# Interface edits in a minibinder against ribonuclease VapC

The target is ribonuclease VapC: MERSLLDTDVYSEILRSKNPKIVERSDIYRAQFDRFTLSTVTVVELVSGLQRLQRNARIEALLDALDAEEVLPIDLDSATIAGRIHGDLVRTGRTIGHADPMIAAVAIRYALTLVTGNTQHFQRIVDLGYPLRLDDWRS

The starting design is a 73-residue minibinder: DMEKYRKFLVVMDTAEALLAKAKTEEEMRRILEAATRIVRELAKGDDDAAFFGRLALFKIKHYYRKAIEALRQ

Co-folded model of the target and the binder:
């Protein structure tokens, strides 16, 4: 397997243990690389979802667990790449939030394969010519 | 909720300490197995316990892998 950045939905599925194929691939990945790699964008999304439901103990448990993972920040270089991606998508008539361009930018910035169940959404970024590699642990 | 989570913290902290002192791979494996059993028992209560248990297993396995790696150098 390649060193990879996990999309928020993939990491959430690993935590829920609902999809046996994703769990199997995550175990193989962790045996090879030890830690998952996530972006701080994923942390925002996960904490936002838990905060909306007032799940304070779950937020604490999540942050404690993330201490053992690799969590990559949005730095200036990543933010610049994210801004370019977002601008290109808006210019070509696509409605998009900021999270997907930022997650893609971190993957590009750190030369990581992006693992997602929404490869069609991110394929648009590949089609624009950005050096984004995609993988899907469901298949 | 915090009270349920604290039970998992005790198991994680104990496993980390025992793994740091373990001197053989077999001893480390026994610690992992014992800690995993305790976490799975604690996780049976409700959705919160299951969530805490899954995260606790991630950390306990991480401590185990670090101990194995340090032993093998």
């Amino acid at each position: 397997m390649e060193r990879s950045l996990l999309d928020t939905d993939v990491y959430s599925e690993i935590l829920r243990s609902k999809n046996p194929k994703i769990v199997e691939r995550s175990d193989i990945y962790r045996a090879q690389f030890d830690r998952f790699t996530l972006s701080t964008v994923t942390v925002v999304e996960l904490v936002s979802g838990l905060q909306r439901l007032q799940r304070n103990a779950r937020i604490e448990a999540l942050l404690d667990a993330l201490d053992a993972e690799e969590v990559l920040p949005i730095d200036l270089d990543s933010a610049t790449i994210a801004g370019r991606i977002h601008g290109d998508l808006v210019r070509t008539g696509r409605t998009i939030g900021h999270a997907d361009p930022m997650i893609a930018a971190v993957a590009i910035r750190y030369a990581l394969t992006l693992v997602t169940g929404n490869t069609q959404h991110f394929q648009r970024i590949v089609d624009l010519g950005y050096p984004l590699r995609l993988d899907d642990w469901r298949s | 909720d915090m009270e349920k989570y604290r039970k998992f913290l005790v198991v994680m902290d104990t496993a980390e300490a025992l793994l740091a002192k373990a001197k053989t791979e077999e001893e480390m494996r026994r610690i992992l197995e014992a800690a995993t059993r305790i976490v799975r028992e604690l996780a049976k209560g409700d959705d919160d316990a299951a969530f805490f248990g899954r995260l606790a297993l991630f950390k306990i396995k991480h401590y185990y892998r670090k101990a194995i790696e340090a032993l093998r150098q």

All structures and binding outcomes here are computed predictions, and none has been checked by experiment.

1. The first trial makes the binder edits Y5R/F58Y. Y5, in helix 1, rests on target A61 and hydrogen-bonds to D64, while F58, in helix 3, lies against target I14 and L15. The pair is expected to raise affinity and is carried forward. R5 spans target A57, E60 and A61, bonding to the E60 backbone, and Y58 moves to target R30 and F36. Either new footing could account for the gain.

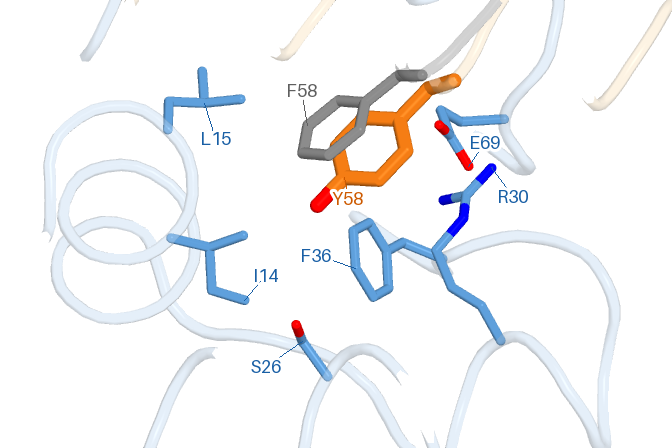
F58Y is shown with the old side chain in gray, the new one in orange, and target residues including I14, L15, R30 and F36 in blue. These views use one predicted model apiece and draw its polar contacts as dashes; the text follows the consensus of the predictions, so the two can differ.

2. R5N/R65N replaces the arginine lying along target A57, E60 and A61 and a helix 3 arginine salt-bridged to target D34. This yields a looser predicted binder and is dropped. N5 only grazes the target, and N65 holds target D34 by a neutral hydrogen bond. Shorter reach, lost charge or both may be responsible.

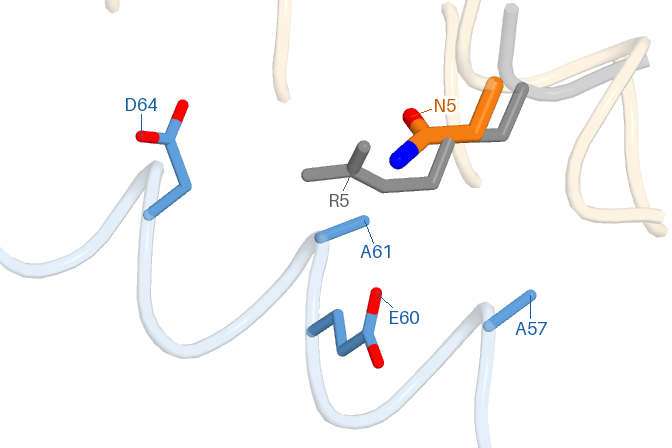
R5N is shown beside target A57, E60, A61 and D64.

3. F51L/Y58P changes two helix 3 aromatics: F51 meets target L15 and R58, and Y58 meets target R30 and F36. By the model's reckoning, the variant is much weaker than the best design so far. L51 loses target L15 and P58 loses target F36. Both side chains cover less surface, and proline may also distort the helix.

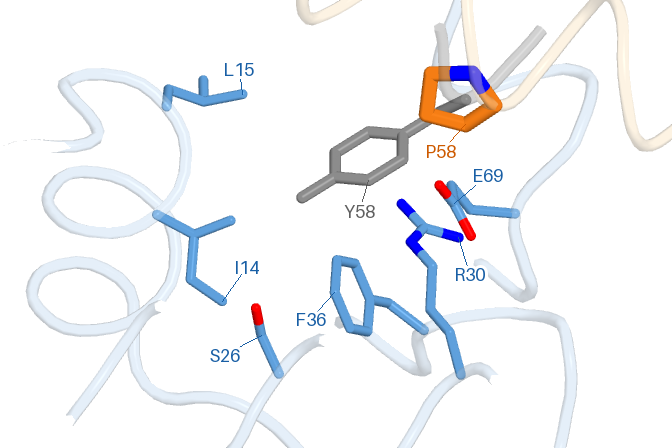
Y58P is shown near target I14, L15, R30 and F36.

4. H62L replaces a helix 3 histidine that sits against target A68. The edit is a predicted gain for binding and joins Y5R/F58Y in the best design so far. The leucine contacts target D67 as well as A68. Elsewhere, binder D47 gains a salt bridge to target K18, and binder L55 reaches the target's own L62. Leucine probably fits this end of the target helix better than the more polar histidine.

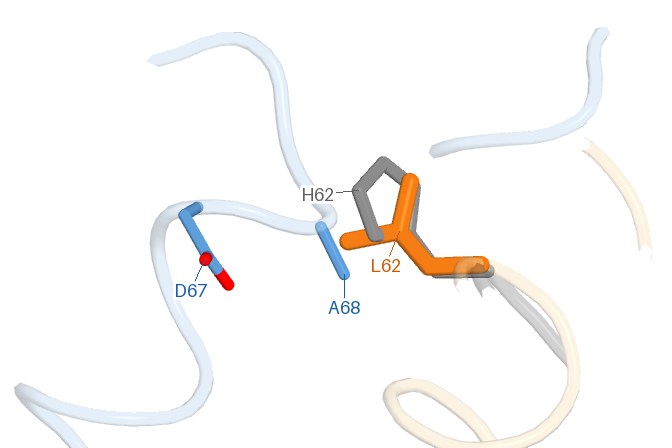
H62L is shown beside target D67 and A68.

5. R5W/Y58W puts tryptophan where R5 meets target A57, E60 and A61 and where Y58 meets target R30 and F36. With these edits, predicted binding gets much worse. W5 lies on target A61 and D64, and W58 adds target Y11, I14 and L15, but the bridge from binder D47 to target K18 disappears. The larger rings may unsettle the surrounding interface despite the wider coverage.

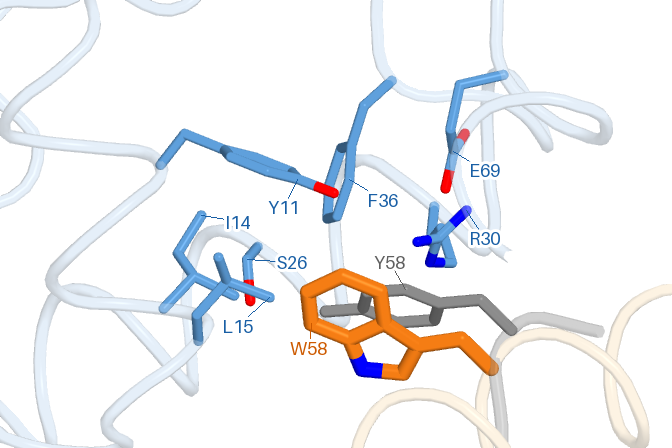
Y58W is shown among target Y11, I14, L15, R30 and F36.

6. Y58E/L62F alters the tyrosine on target R30 and F36 and the leucine on target D67 and A68. The variant is classed as strongly affinity-lowering in the prediction. E58 forms a salt bridge with target R30 but leaves F36, and F62 keeps only target A68. The new charge pair apparently cannot make up for the lost packing and the loss of the bridge to target K18.

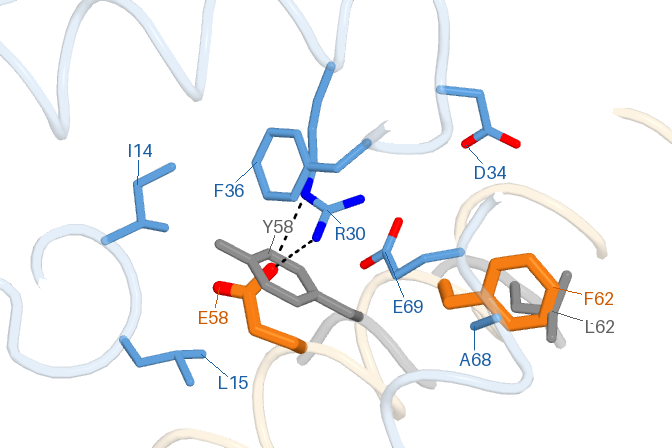
Y58E/L62F is shown with target R30, D34, F36 and A68.

7. D47E lengthens a helix 3 aspartate that pairs with target K18 and bonds through its own backbone to target R58. The edit is expected to lower affinity. E47 keeps the backbone bond but loses the salt bridge, and binder R54 lets go of target L15 and S17. Because the charge is unchanged, the placement of the carboxylate seems to matter.

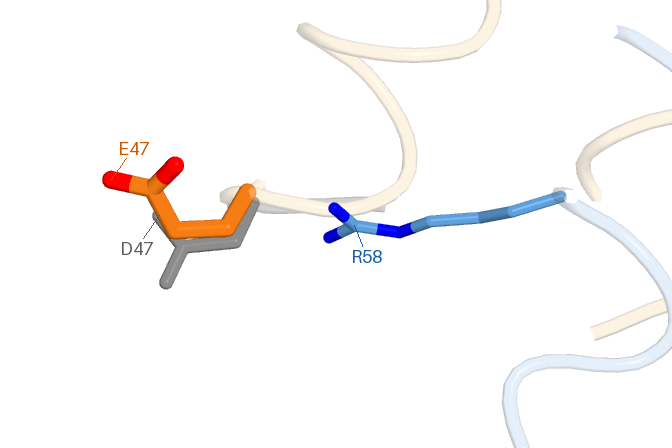
D47E is shown beside target R58, with the old binder laid onto the new pose.

8. M2K/L62I changes the helix 1 methionine touching target A57 and the leucine touching target D67 and A68. The result is a much looser binder in the model. K2 finds no lasting partner, and I62 contacts target R30 instead. A charge in place of methionine's nonpolar tip, or isoleucine's branching close to the backbone, could each spoil the fit.

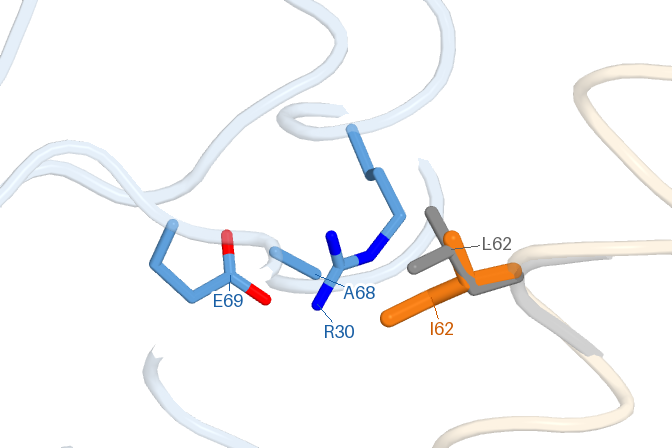
L62I is shown near target R30, A68 and E69, with the old binder laid onto the new pose.

9. R5Y/R54K replaces the arginine along target A57, E60 and A61, together with R54 in helix 3, which lies on target I14 and L15, hydrogen-bonds to S17 and pairs with D27. The model rates the variant far weaker than the best design so far. The binder shifts: Y5 contacts target A61 and bonds to D64, while K54 touches only target R16. Lysine probably cannot reproduce the network of arginine's broad guanidinium group, although this trial does not separate the edits.

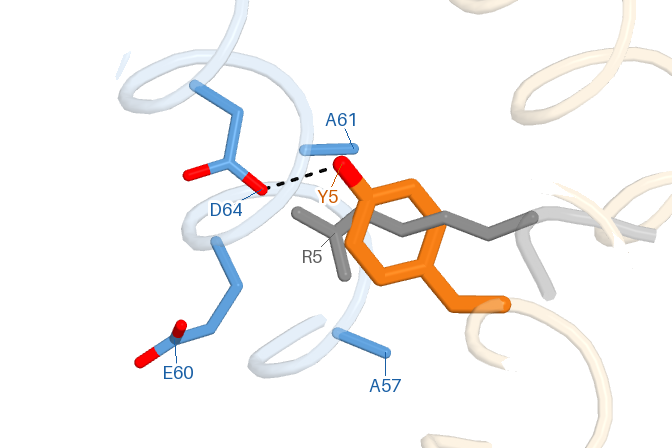
R5Y is shown beside target A57, E60, A61 and D64.

10. L55V shortens a helix 3 leucine nestled among target L15, A61, L62 and A65. It amounts to a large loss for predicted binding. V55 reaches only target A61, and binder K59 and L62 lose their packing against target A65 and D67, respectively. Valine is also nonpolar, but appears too short to fill this hydrophobic patch.

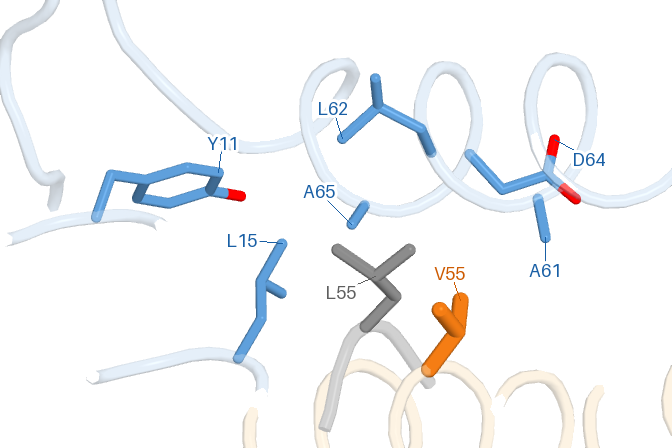
L55V is shown among target L15, A61, L62 and A65.

11. L62R puts a positive charge in place of the binder leucine on target D67 and A68. Here, computed binding gets much worse. R62 pairs with target D34 and bonds to the A68 backbone, but also comes close to target R30. Repulsion between the arginines, along with the lost leucine packing, probably outweighs the new polar contacts.

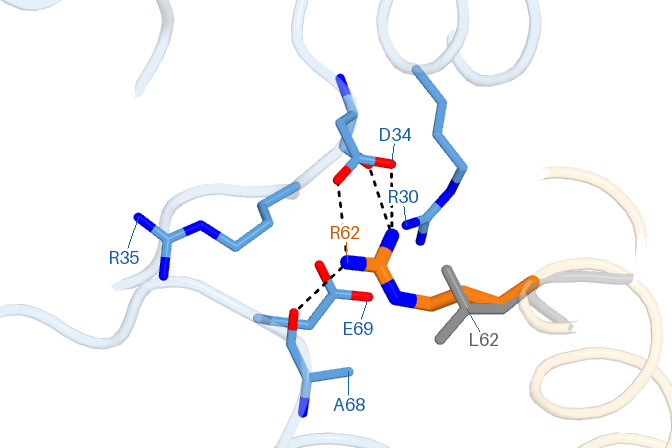
L62R is shown near target R30, D34 and A68, with the old binder laid onto the new pose.

12. T36S/D47P changes a helix 2 threonine with no stable target contact and the aspartate linked to target K18 and R58. The prediction marks this variant as affinity-lowering. Neither new residue engages the target consistently, and binder D48 loses its salt bridge to target R55. Proline lacks both a carboxylate and a backbone amide hydrogen, a plausible cause, though an indirect effect of T36S remains possible.

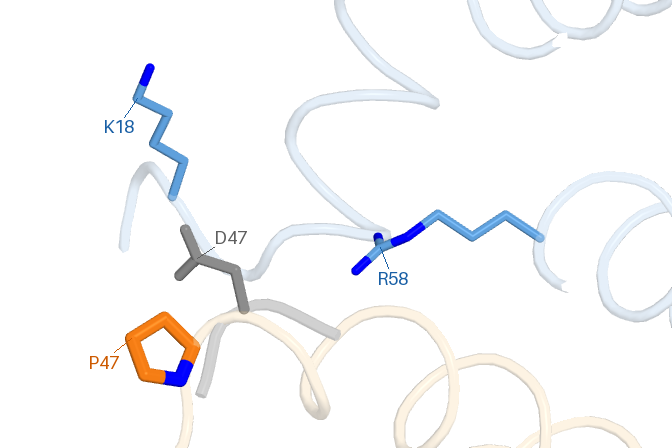
D47P is shown beside target K18 and R58.

13. F51D/F52Y edits neighboring helix 3 rings, F51 on target L15 and R58, and F52 on target A57, R58 and A61. The pair is expected to lower affinity sharply. The binder cannot be placed reliably on the target, so no contacts explain the result. One possibility is that a carboxylate is poorly tolerated where a ring covered target L15.

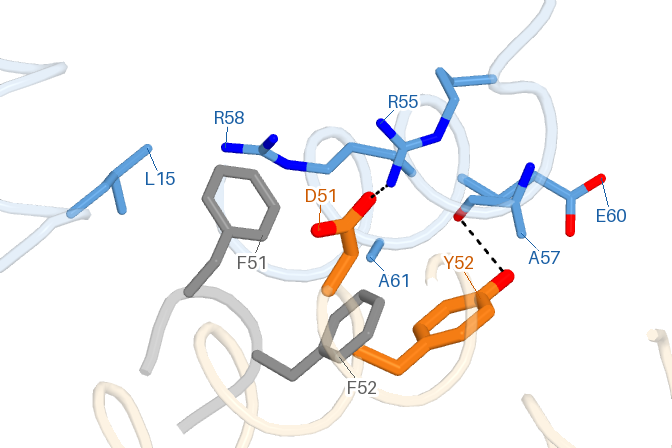
F51D/F52Y is shown with target L15, A57, R58 and A61.

14. R5Y/F51Y introduces tyrosines where R5 meets target A57, E60 and A61 and where F51 meets target L15 and R58. This yields a tighter predicted binder, and both edits are carried forward alongside F58Y and H62L. Y5, the starting residue again, rests on target E60 and A61 and hydrogen-bonds to D64. Y51 retains the old packing and adds a bond to the backbone of target R58. Each tyrosine combines ring packing with a hydrogen bond, so either or both may contribute.

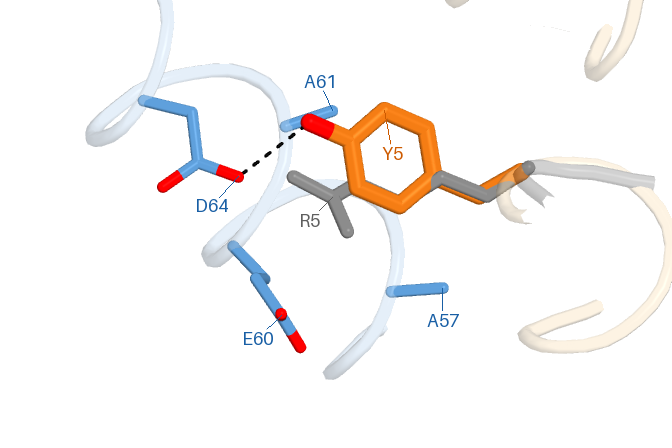
R5Y is shown near target A57, E60, A61 and D64.

15. Y51S/L62F shrinks the tyrosine on target L15 and R58 and enlarges the leucine on target D67 and A68. As modelled, the variant binds far more weakly than the best design so far. S51 scarcely reaches its former partners, F62 lies against target R35 and A68, and binder Y5 loses its bond to target D64. A hydroxyl without the ring is probably insufficient at position 51, and phenylalanine may be too bulky at 62.

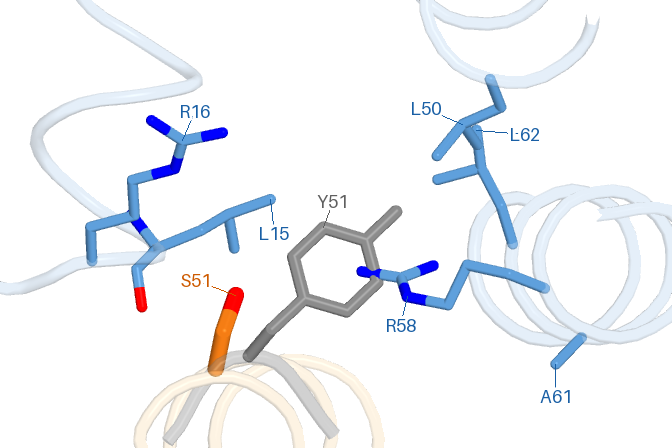
Y51S is shown among target L15, R16, L50, R58 and A61.

16. D47R reverses the charge of the binder residue paired with target K18. The edit is a large predicted loss for binding. R47 bonds through its backbone to target R58, but the salt bridge is gone, and binder Y51 and R54 both come off target L15. Together with the glutamate and proline variants, this suggests that the position needs a short acidic side chain.

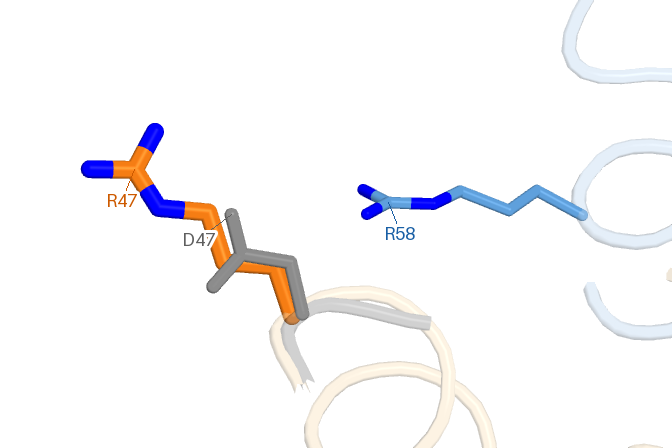
D47R is shown beside target R58, with the old binder laid onto the new pose.

17. D1W/F52Y replaces the N-terminal aspartate, salt-bridged to target R55, and the phenylalanine against target A57, R58 and A61. For this pair, predicted binding gets much worse. W1 trades the bridge for contact with target A57, Y52 keeps the same partners, and binder R54 loses its bridge to target D27. The lost charge pairs may be the cause, or the added hydroxyl may be costly to bury.

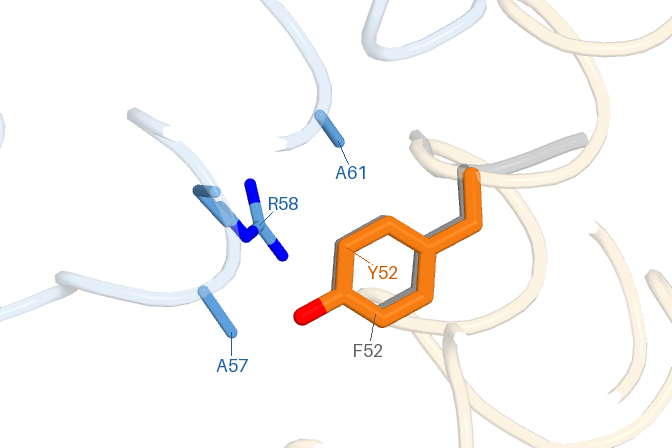
F52Y is shown beside target A57, R58 and A61.

18. D1S/Y5F removes the charge that pairs with target R55 and the hydroxyl of the tyrosine bonded to target D64. The variant is computed to be strongly affinity-lowering. S1 only brushes target A57, and F5 rests on target A61 and D64 without a hydrogen bond. The bridge to target K18 is also lost. The polar links near the binder's N-terminus probably help to position it, though their separate effects are unresolved.

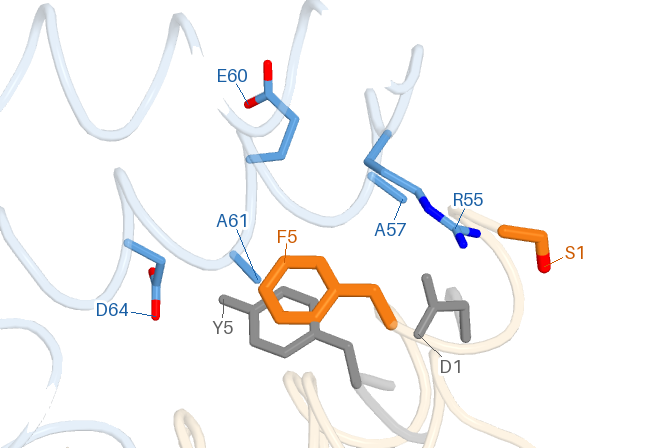
D1S/Y5F is shown with target R55, A57, A61 and D64.

19. R29E/R54T changes a helix 2 arginine with no persistent target contact and the arginine engaging target I14, L15, S17 and D27. The edits are expected to lower affinity greatly and are not kept. T54 retains only target L15. As with lysine at this position, loss of the arginine's polar network is the likely cause, although R29E could affect the binder's own structure or charge balance.

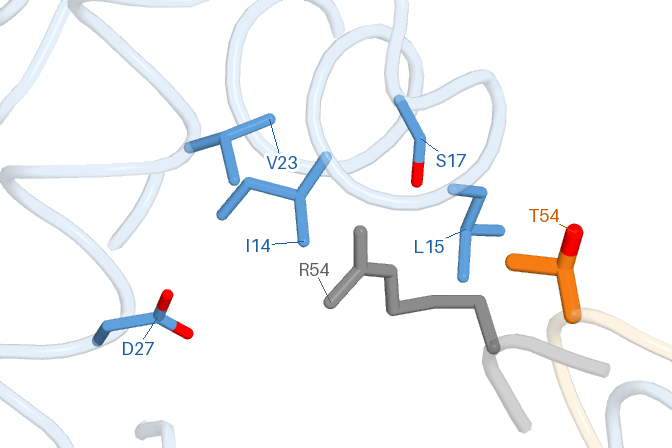
R54T is shown among target I14, L15, S17, V23 and D27.

The best design overall is the variant from trial 14: DMEKYRKFLVVMDTAEALLAKAKTEEEMRRILEAATRIVRELAKGDDDAAYFGRLALYKIKLYYRKAIEALRQ

It differs from the start by F51Y/F58Y/H62L, with position 5 back at tyrosine. It is predicted to bind far better than the starting design, and its interface is modelled with confidence.

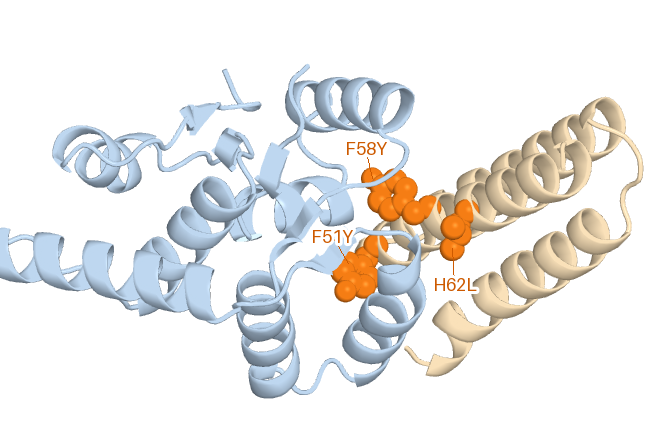
The final complex is shown with the target in pale blue, the binder in pale orange, and the side chains that differ from the start as orange spheres.

Against VapC, the predictions favor a binder whose helix 3 lays well-sized nonpolar and aromatic side chains across the target's helices. Binder L55 fills the patch formed by target L15, A61 and A65, and binder L62 covers target D67 and A68; single edits support both leucines. Binder Y51 and F52 flank target R58, while binder Y58 meets target R30 and F36. The preferences for these rings are less certain, because each was changed only alongside another residue.

Around this core, the predictions favor well-placed polar groups: a short acid at binder position 47 for target K18, and arginine at 54 for target S17 and D27. In the final model, binder D1 and D48 pair with target R55, and D48 also pairs with target R58. Binder K59 pairs with target D67, and binder R65 contacts target D34. From helix 1, M2 covers target A57 and E60, and Y5 offers a hydrogen bond to target D64.

The predictions disfavor shortening binder L55, lengthening D47 or reversing its charge, and placing arginine at 62 near target R30. Paired edits also argue against proline in helix 3, loss of the ring at 51 or 58, oversized rings at 5, 58 or 62, and replacement of D1 or R54. An added contact or salt bridge is not expected to help much if it displaces the packing and charge pairs already in place.